# Antibody Fv designs against the chaperone modulator CbpM

The target is CbpM from Flavobacteriaceae: MERTDLIPVKLVCKHYKVPVAFINRLKEFQLIELKAYKGTFFIHNKELIKVEKIVRLHYDLDINIEGIDAIYNLLEQVYALRQEIRMLHNRLRLYEDL

The starting Fv, numbered sequentially along each chain: VH: EVQLVESGGGVVQPGRSLRLSCAASGFTVSSYDMHWVRQAPGKGPEWVAVILTFAGRKHSADSVKGRFTISRDNSFNTLYLQMNSLGPEDTAVYYCARPSPYDFREGRGGYIEFWGQGTLVTVSS VL: QSVLTQPPSVSGAPGQRVTISCTGSSSVNLGDNDVHWYQQLPGRAPKLLIFDDNKRPSGVPDRFSGSKSGTSASLAITGLQTEDEAYYYCQSDDDDTNDPVFGGGTKVTVL

Folding the sequences together gives this model.
């Protein structure tokens, strides 16, 4: 296999013991990206941490996919606000050094 | 060396309960997915249950769902199968089994690498 | 009823080649799932013989080989020996649940 960072979806499903349909729903909600190659689907290995968290939210905490989507939309907002705060702090420090 | 030793089998009446144990040595039981697999006389193996390393998640075959519960005790390095509401269809040799860990780089894993010697459960009146 | 289909028995004389087939079902496509093989000697637990269609673990003689073509898998034993008299099981995974599924077994008899 020439793509060292791509993992077959079926193998991910075997490892976490989740149905392939579950992964497809995550793609439909744009929570993860899938890559198509030669009639099969792959996921980038860097997305595995997110998949693990989503599996825990769904199967351990009984949060449906719609709720998980809302959680990740809120997390994106928090991240954006933190970056804005950091940018403002950096600009303030430059002003204070004058 | 990896070793798996099952115990707790015996003859029981229908409707009764039984708990099987699997003592593991040569590895830490909590570091691997662990299975129970049974084999009725004259038949092929039938997967019964798994406990995953991932979050300690448990899954069981539809034929035993709600009646059998897999668990482990890390202090004693032991896997368990609690079997309730036993019927004649549950008569089998029960094996604990350790699968090969998944290796995403090599695209392999999940085959059963080690089997115990089994313990016989007979359900009869 | 087994999800994977194997012939109930095969036989051969010492030194001959025998093959054991394993075919999937509507719920187990062997083209999409790896196939593993186990040997079970009389009165013993199963032992891994072949994994990932065609790979041998350390300690398994090279006269045992596995192959897969389309949706059918095969175990071959060449140079058949009396100690090869055993049951052989194929194993794969359910397409949907990924639960392990096994064949009903094939008895190899050495004539």
């Amino acid at each position: 296999m020439e793509r060292t960072d791509l993992i077959p979806v079926k193998l991910v499903c075997k490892h976490y013991k989740v149905p392939v349909a579950f992964i497809n729903r995550l793609k439909e909600f744009q929570l993860i990206e899938l890559k198509a190659y030669k009639g099969t689907f792959f996921i980038h290995n860097k997305e595995l941490i997110k998949v693990e968290k989503i599996v825990r939210l769904h199967y351990d905490l009984d949060i449906n996919i719609e709720g998980i989507d809302a959680i990740y939309n809120l997390l994106e907002q928090v991240y954006a606000l933190r970056q804005e705060i950091r940018m403002l702090h950096n600009r303030l420090r430059l002003y204070e050094d004058l | 060396e990896v070793q798996l030793v099952e115990s707790g089998g015996g003859v029981v009446q229908p409707g009764r309960s039984l708990r099987l144990s699997c003592a593991a040595s040569g590895f830490t039981v909590s570091s691997y997915d662990m299975h129970w697999v049974r084999q009725a006389p004259g038949k092929g193996p039938e997967w019964v249950a798994v406990i995953l390393t991932f979050a300690g998640r448990k899954h069981s075959a539809d034929s035993v769902k709600g009646r059998f519960t897999i668990s482990r005790d890390n202090s004693f390095n032991t896997l368990y199968l609690q079997m309730n509401s036993l019927g004649p269809e549950d008569t089998a040799v029960y094996y604990c089994a350790r699968p090969s860990p998944y290796d995403f780089r090599e695209g392999r894993g999940g085959y059963i690498e080690f089997w115990g010697q089994g313990t016989l459960v007979t359900v009869s009146s | 009823q087994s999800v994977l289909t194997q012939p109930p028995s095969v036989s051969g004389a010492p030194g001959q080649r025998v093959t054991i087939s394993c075919t999937g079902s509507s719920s187990v496509n062997l083209g999409d799932n790896d196939v593993h093989w186990y040997q079970q000697l009389p009165g013993r637990a199963p032992k891994l013989l072949i994994f990932d269609d065609n790979k041998r673990p350390s300690g398994v003689p090279d006269r045992f080989s596995g192959s897969k073509s389309g949706t059918s898998a095969s175990l071959a034993i060449t140079g058949l020996q009396t100690e090869d008299e055993a049951y052989y099981y194929c194993q794969s995974d359910d397409d949907d649940t990924n639960d392990p599924v096994f064949g009903g077994g094939t008895k190899v008899t050495v004539l």

None of these binders was made or tested, so every structure and binding effect is a prediction.

## 1. Heavy-chain R57F

In the starting design, our reference, R57 of CDR-H2 lies against target Y59 and forms a salt bridge with target D60. With R57F engineered in, the target is predicted to find the binder a looser partner. The mutant cannot be placed reliably and is dropped. Phenylalanine could still meet a tyrosine, but it cannot pair with an acid, which may explain the loss.

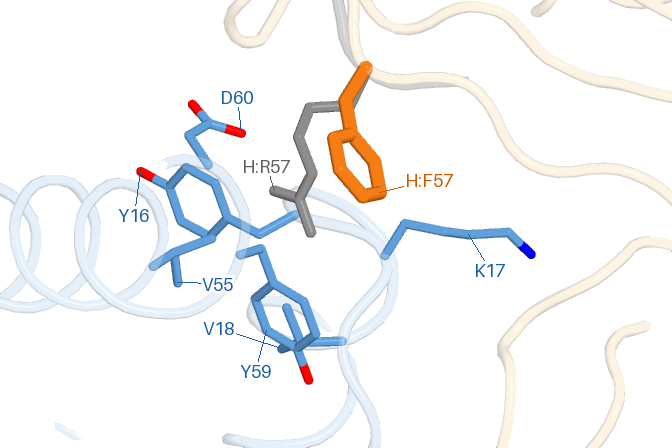
Heavy-chain R57F is laid onto the reference pose near target Y59 and D60, with the old side chain gray, the new one orange and target residues blue. Only one of the repeated predictions is pictured each time, with dashes for its possible hydrogen bonds; the text follows the consensus of the predictions, so the two can differ.

## 2. Heavy-chain F104L

Consider F104L in CDR-H3, where the ring rests on target I7, L11, H15 and L48. Relative to the reference, predicted affinity is lowered, and the swap is discarded. The new pose is uncertain, but leucine probably covers too little of this largely hydrophobic patch.

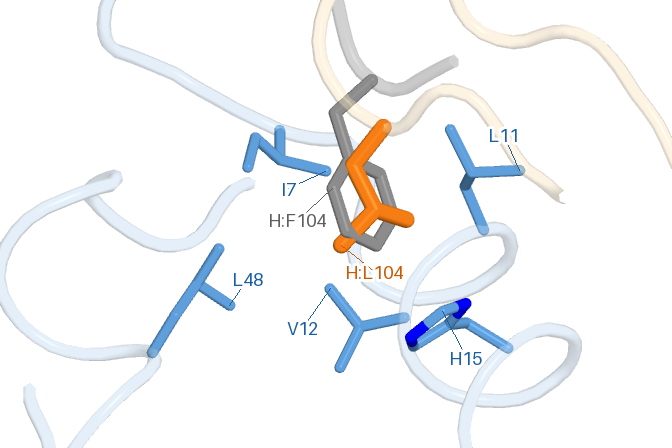
Heavy-chain F104L is shown with target I7, L11, V12, H15 and L48.

## 3. Heavy-chain Y102R/light-chain D99T

Heavy-chain Y102 sits against target L11, K14 and H15, while light-chain D99 pairs with target K17. With both swapped, the binder underperforms the reference in prediction, and neither swap is kept. No dependable pose emerges. Adding a positive charge and removing a negative one could each be costly beside lysines, and this mutant cannot separate them.

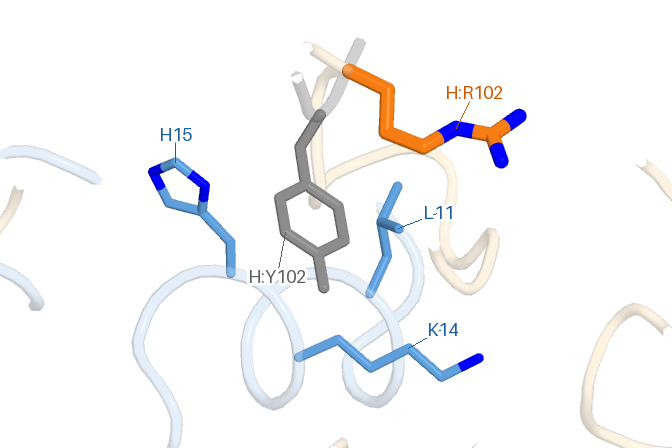
Heavy-chain Y102R is overlaid on the reference pose beside target L11, K14 and H15.

## 4. Heavy-chain F54Y/light-chain D99S

Heavy-chain F54 nestles among target Y16, E52, V55 and R56, and light-chain D99 supplies the salt bridge to target K17. The F54Y/D99S change seems to hurt modelled binding, so the reference stands. The binding mode is unresolved. The added hydroxyl may fit poorly, but the missing acid could account for the result alone.

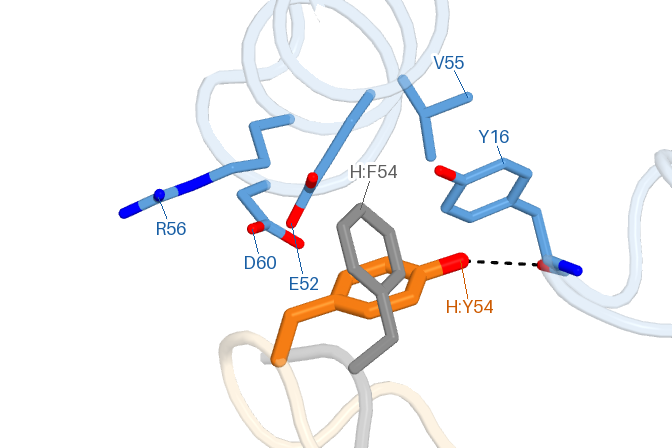
Heavy-chain F54Y appears among target Y16, E52, V55, R56 and D60.

## 5. Light-chain D96E

D96 of CDR-L3 only grazes target P19 and V20. Where D96E is made, computed affinity is about preserved, and the reference keeps its aspartate. Glutamate brushes the same residues, so the extra length apparently finds nothing new to hold.

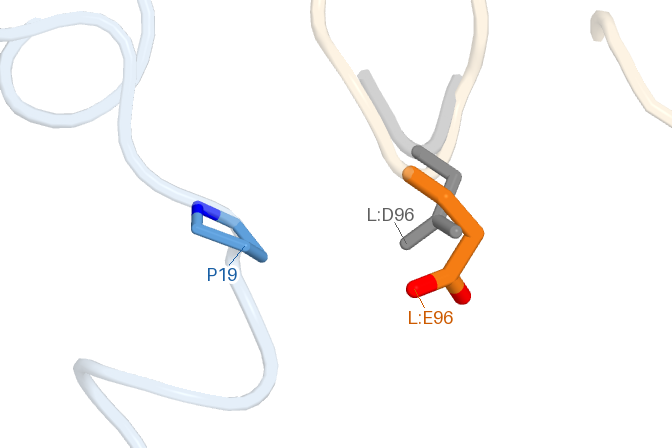
Light-chain D96E is shown near target P19.

## 6. Light-chain D99Y

Here the CDR-L3 partner of target K17 is swapped on its own. If D99Y is introduced, the target is expected to bind more loosely, and the reference is unchanged. Tyrosine's contacts cannot be read with confidence. Every mutant lacking this acid has fared worse, which suggests the salt bridge matters, though only this one isolates the position.

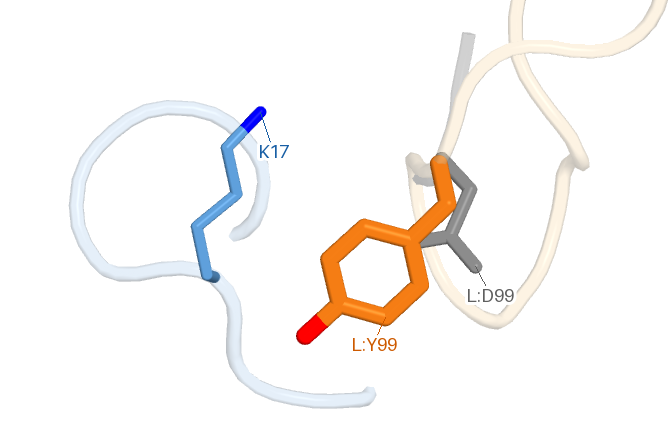
Light-chain D99Y is shown with target K17.

## 7. Light-chain D34R

Consider D34R in CDR-L1, where aspartate makes only glancing contact with target K14. Predicted affinity falls below the reference, and the swap is set aside. The pose is doubtful, but charge acts at a distance, so reversing it near a lysine could hurt even at the rim.

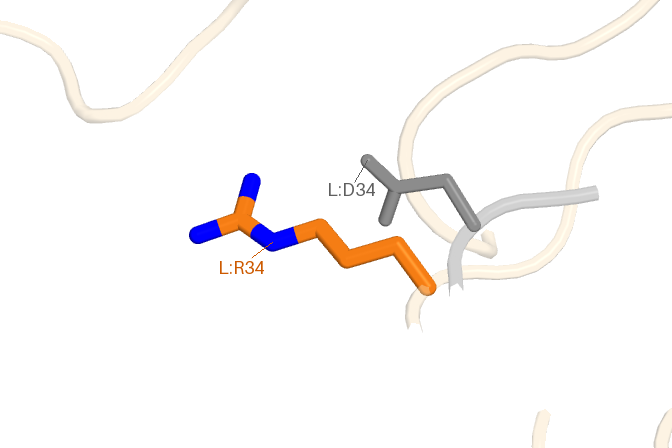
Light-chain D34R is shown with no target residue close enough to draw.

## 8. Heavy-chain A55S

A55 of CDR-H2 just reaches target R56 and D60. Assessed computationally, A55S underperforms the reference and is left behind. No trustworthy pose results, and alanine's faint contacts do not explain why a hydroxyl should cost anything.

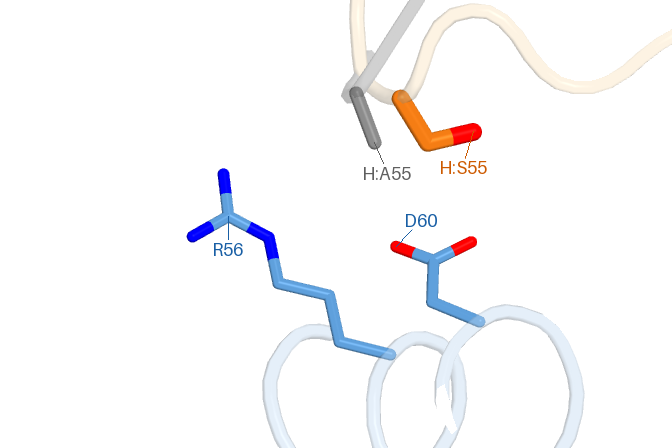
Heavy-chain A55S is shown near target R56 and D60.

## 9. Light-chain N98Y

N98 of CDR-L3 leans on target C13 and K14 and makes a backbone hydrogen bond with target K17. The N98Y change seems to weaken predicted binding and is not retained. Placement becomes uncertain, perhaps because a ring is too bulky where the loop runs so close to the target.

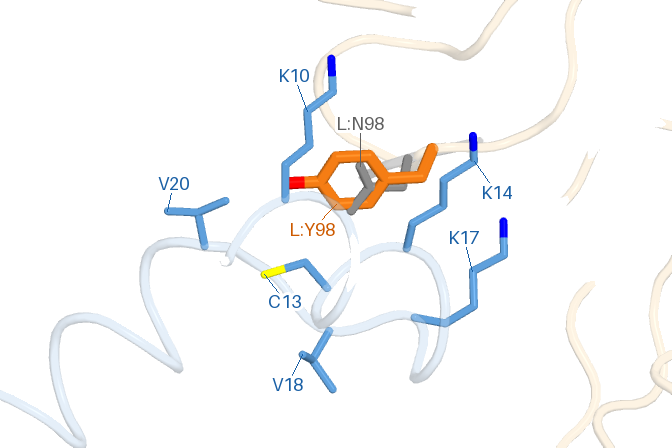
Light-chain N98Y is shown with target K10, C13, K14, K17, V18 and V20.

## 10. Heavy-chain V50W/R57F

In CDR-H2, V50 lightly touches target K17, and R57 engages target Y59 and D60. Where both swaps are made, computed affinity slips, so the starting design remains the reference. The complex is again poorly defined. R57F was unfavorable alone, so little can be concluded about V50W.

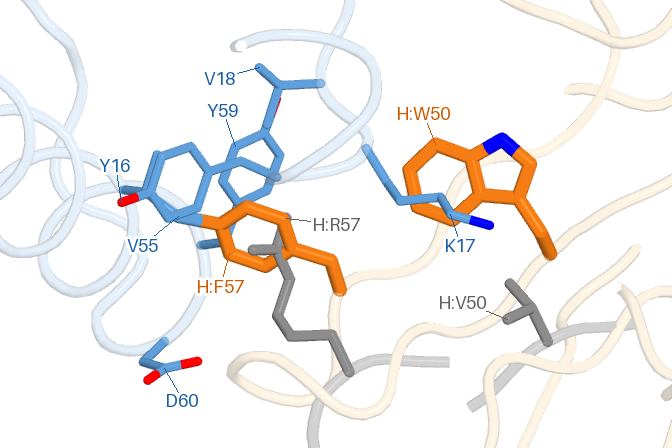
Heavy-chain V50W/R57F is shown with target Y16, K17, V18, V55, Y59 and D60.

## 11. Heavy-chain H59W

H59 of CDR-H2 rests against target K17. With H59W built in, the target is predicted to find an essentially unchanged partner, and histidine stays. The pose is too uncertain to show what tryptophan touches, but a larger ring brings no apparent benefit.

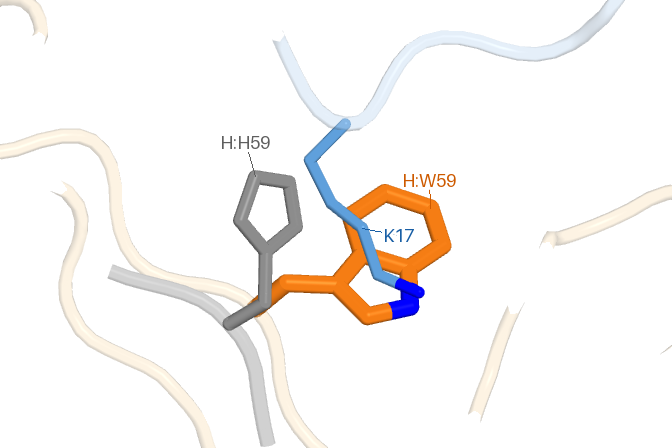
Heavy-chain H59W is shown beside target K17.

## 12. Heavy-chain Y102I

Consider Y102I, at the CDR-H3 position that meets target L11, K14 and H15. Predicted affinity is raised by a large margin, and this mutant becomes the reference.

Isoleucine touches the same residues, but contacts shift elsewhere. Light-chain D96 now presses on target P19 and hydrogen-bonds to the backbone of target V20 and A21, while light-chain D93 stops packing against target K14. A compact hydrophobic side chain may fit this helix face better than tyrosine or arginine, letting CDR-L3 settle against the target.

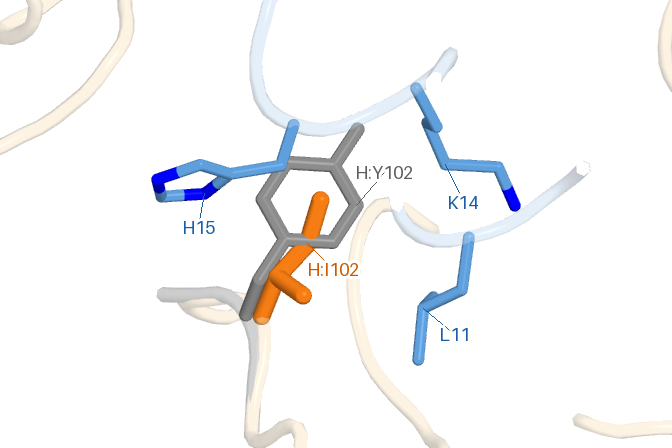
Heavy-chain Y102I is shown against target L11, K14 and H15.

## 13. Heavy-chain H59Q

The histidine against target K17 is swapped again, now in the Y102I background. H59Q outperforms the reference in prediction and is carried forward. Glutamine also lies against the lysine, so the contacts do not explain the gain. A flexible, neutral amide may suit that neighbor better than either ring, although tryptophan was tried in a different background.

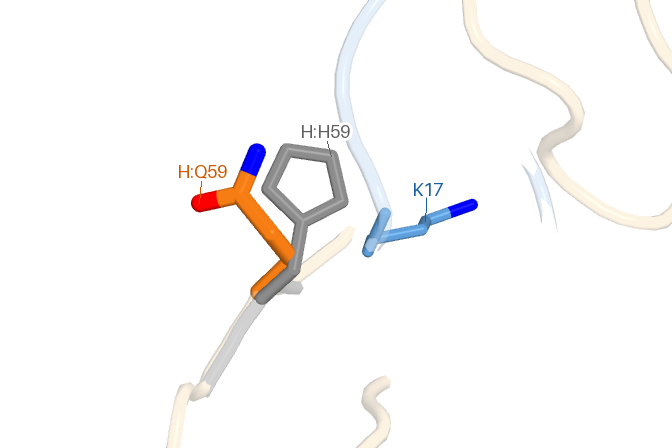
Heavy-chain H59Q is shown next to target K17.

## 14. Heavy-chain L52A/light-chain D94E

In the reference, heavy-chain L52 touches target Y16 and K17, and light-chain D94 makes a backbone hydrogen bond with target K10. The L52A/D94E change seems to help modelled binding, and both swaps join the reference.

Glutamate keeps the backbone bond, while alanine touches only K17. That lysine gains a salt bridge with heavy-chain D33, but loses its contact with heavy-chain W47 and its backbone hydrogen bonds with light-chain T97 and N98. A smaller neighbor may let it reach the acid, though neither swap can be credited separately.

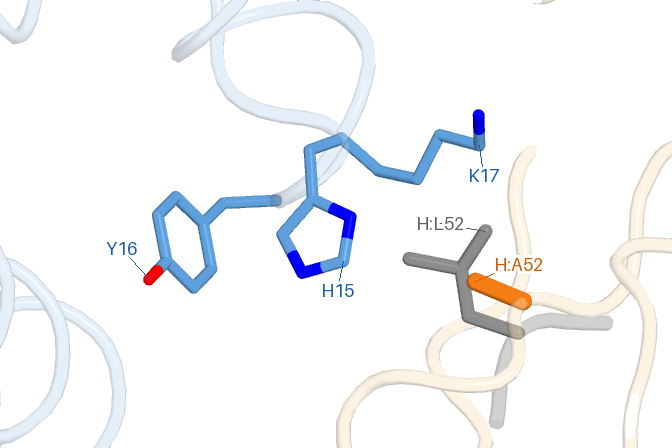
Heavy-chain L52A is shown with target H15, Y16 and K17.

## 15. Heavy-chain G109W

G109 of CDR-H3 makes a backbone hydrogen bond with target K14. Where G109W is made, predicted affinity holds about level, so glycine is retained.

Tryptophan keeps that bond and spreads over target P8, K10 and L11. Heavy-chain G110 gains a backbone bond with target K14, and light-chain N98 now lies against target K10, but light-chain D95 loses its backbone bond with K10. The gains may be offset by that loss or by reduced loop flexibility.

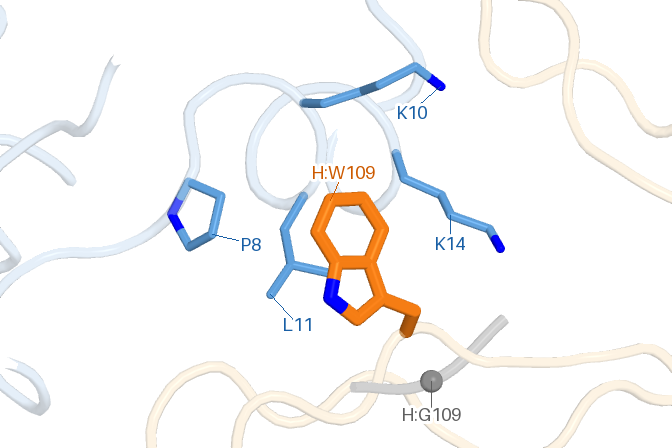
Heavy-chain G109W is shown with target P8, K10, L11 and K14.

## 16. Heavy-chain A52R

A52 of CDR-H2 sits against target K17. If A52R is engineered in, the target is predicted to find a far looser partner, and the swap is rejected. Arginine hydrogen-bonds to the backbone of target K14 and still touches K17, but brings a like charge close to that lysine. Repulsion and crowding probably outweigh the new bond.

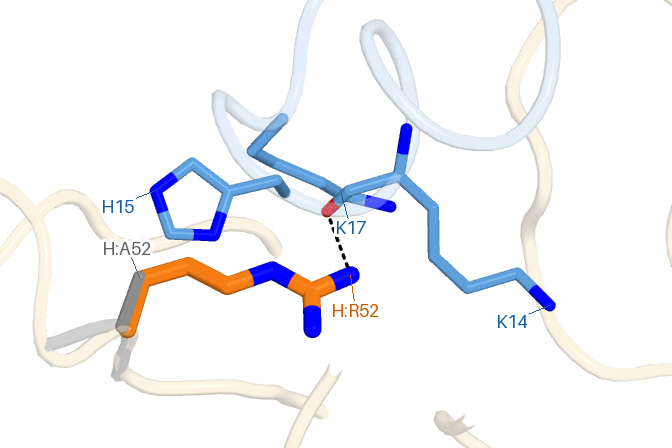
Heavy-chain A52R is shown with target K14, H15 and K17.

## What the predictions favor

The best design is mutant 14, carrying heavy-chain L52A/H59Q/Y102I and light-chain D94E. It is predicted to bind far better than the start, with a confidently modelled interface.

Its sequence is: VH: EVQLVESGGGVVQPGRSLRLSCAASGFTVSSYDMHWVRQAPGKGPEWVAVIATFAGRKQSADSVKGRFTISRDNSFNTLYLQMNSLGPEDTAVYYCARPSPIDFREGRGGYIEFWGQGTLVTVSS VL: QSVLTQPPSVSGAPGQRVTISCTGSSSVNLGDNDVHWYQQLPGRAPKLLIFDDNKRPSGVPDRFSGSKSGTSASLAITGLQTEDEAYYYCQSDEDDTNDPVFGGGTKVTVL

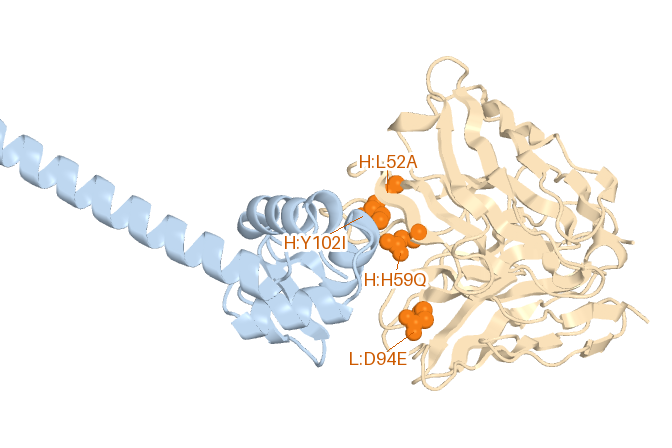
The final complex shows the target in pale blue, the binder in pale orange and the side chains that differ from the start as orange spheres.

The predictions favor hydrophobic side chains of the right size. Target I7, L11, V12, H15 and L48 prefer phenylalanine to leucine at heavy-chain 104, while the neighboring surface of L11, K14 and H15 prefers isoleucine to tyrosine at heavy-chain 102. Heavy-chain F54 covers target Y16, E52, V55 and R56.

The target's lysines call for acids and polar partners. K17 pairs with heavy-chain D33 and is flanked by heavy-chain V50, A52 and Q59, all small or neutral. K14 pairs with light-chain D93, and K10 hydrogen-bonds with light-chain N33, E94, D95 and N98. Light-chain D96 holds the backbone of target V20 and A21.

Heavy-chain R57 and light-chain D99 look worth keeping, although neither shows its original salt bridge in the final model. R57 now bonds to the backbone of target Y16 and K17 while still touching target Y59.

The predictions disfavor new positive charge near target K14 or K17, tyrosine at light-chain 98 or 99, and serine at heavy-chain 55. Extra bulk alone is not favored either, since tryptophan at heavy-chain 59 or 109 brings no computed gain.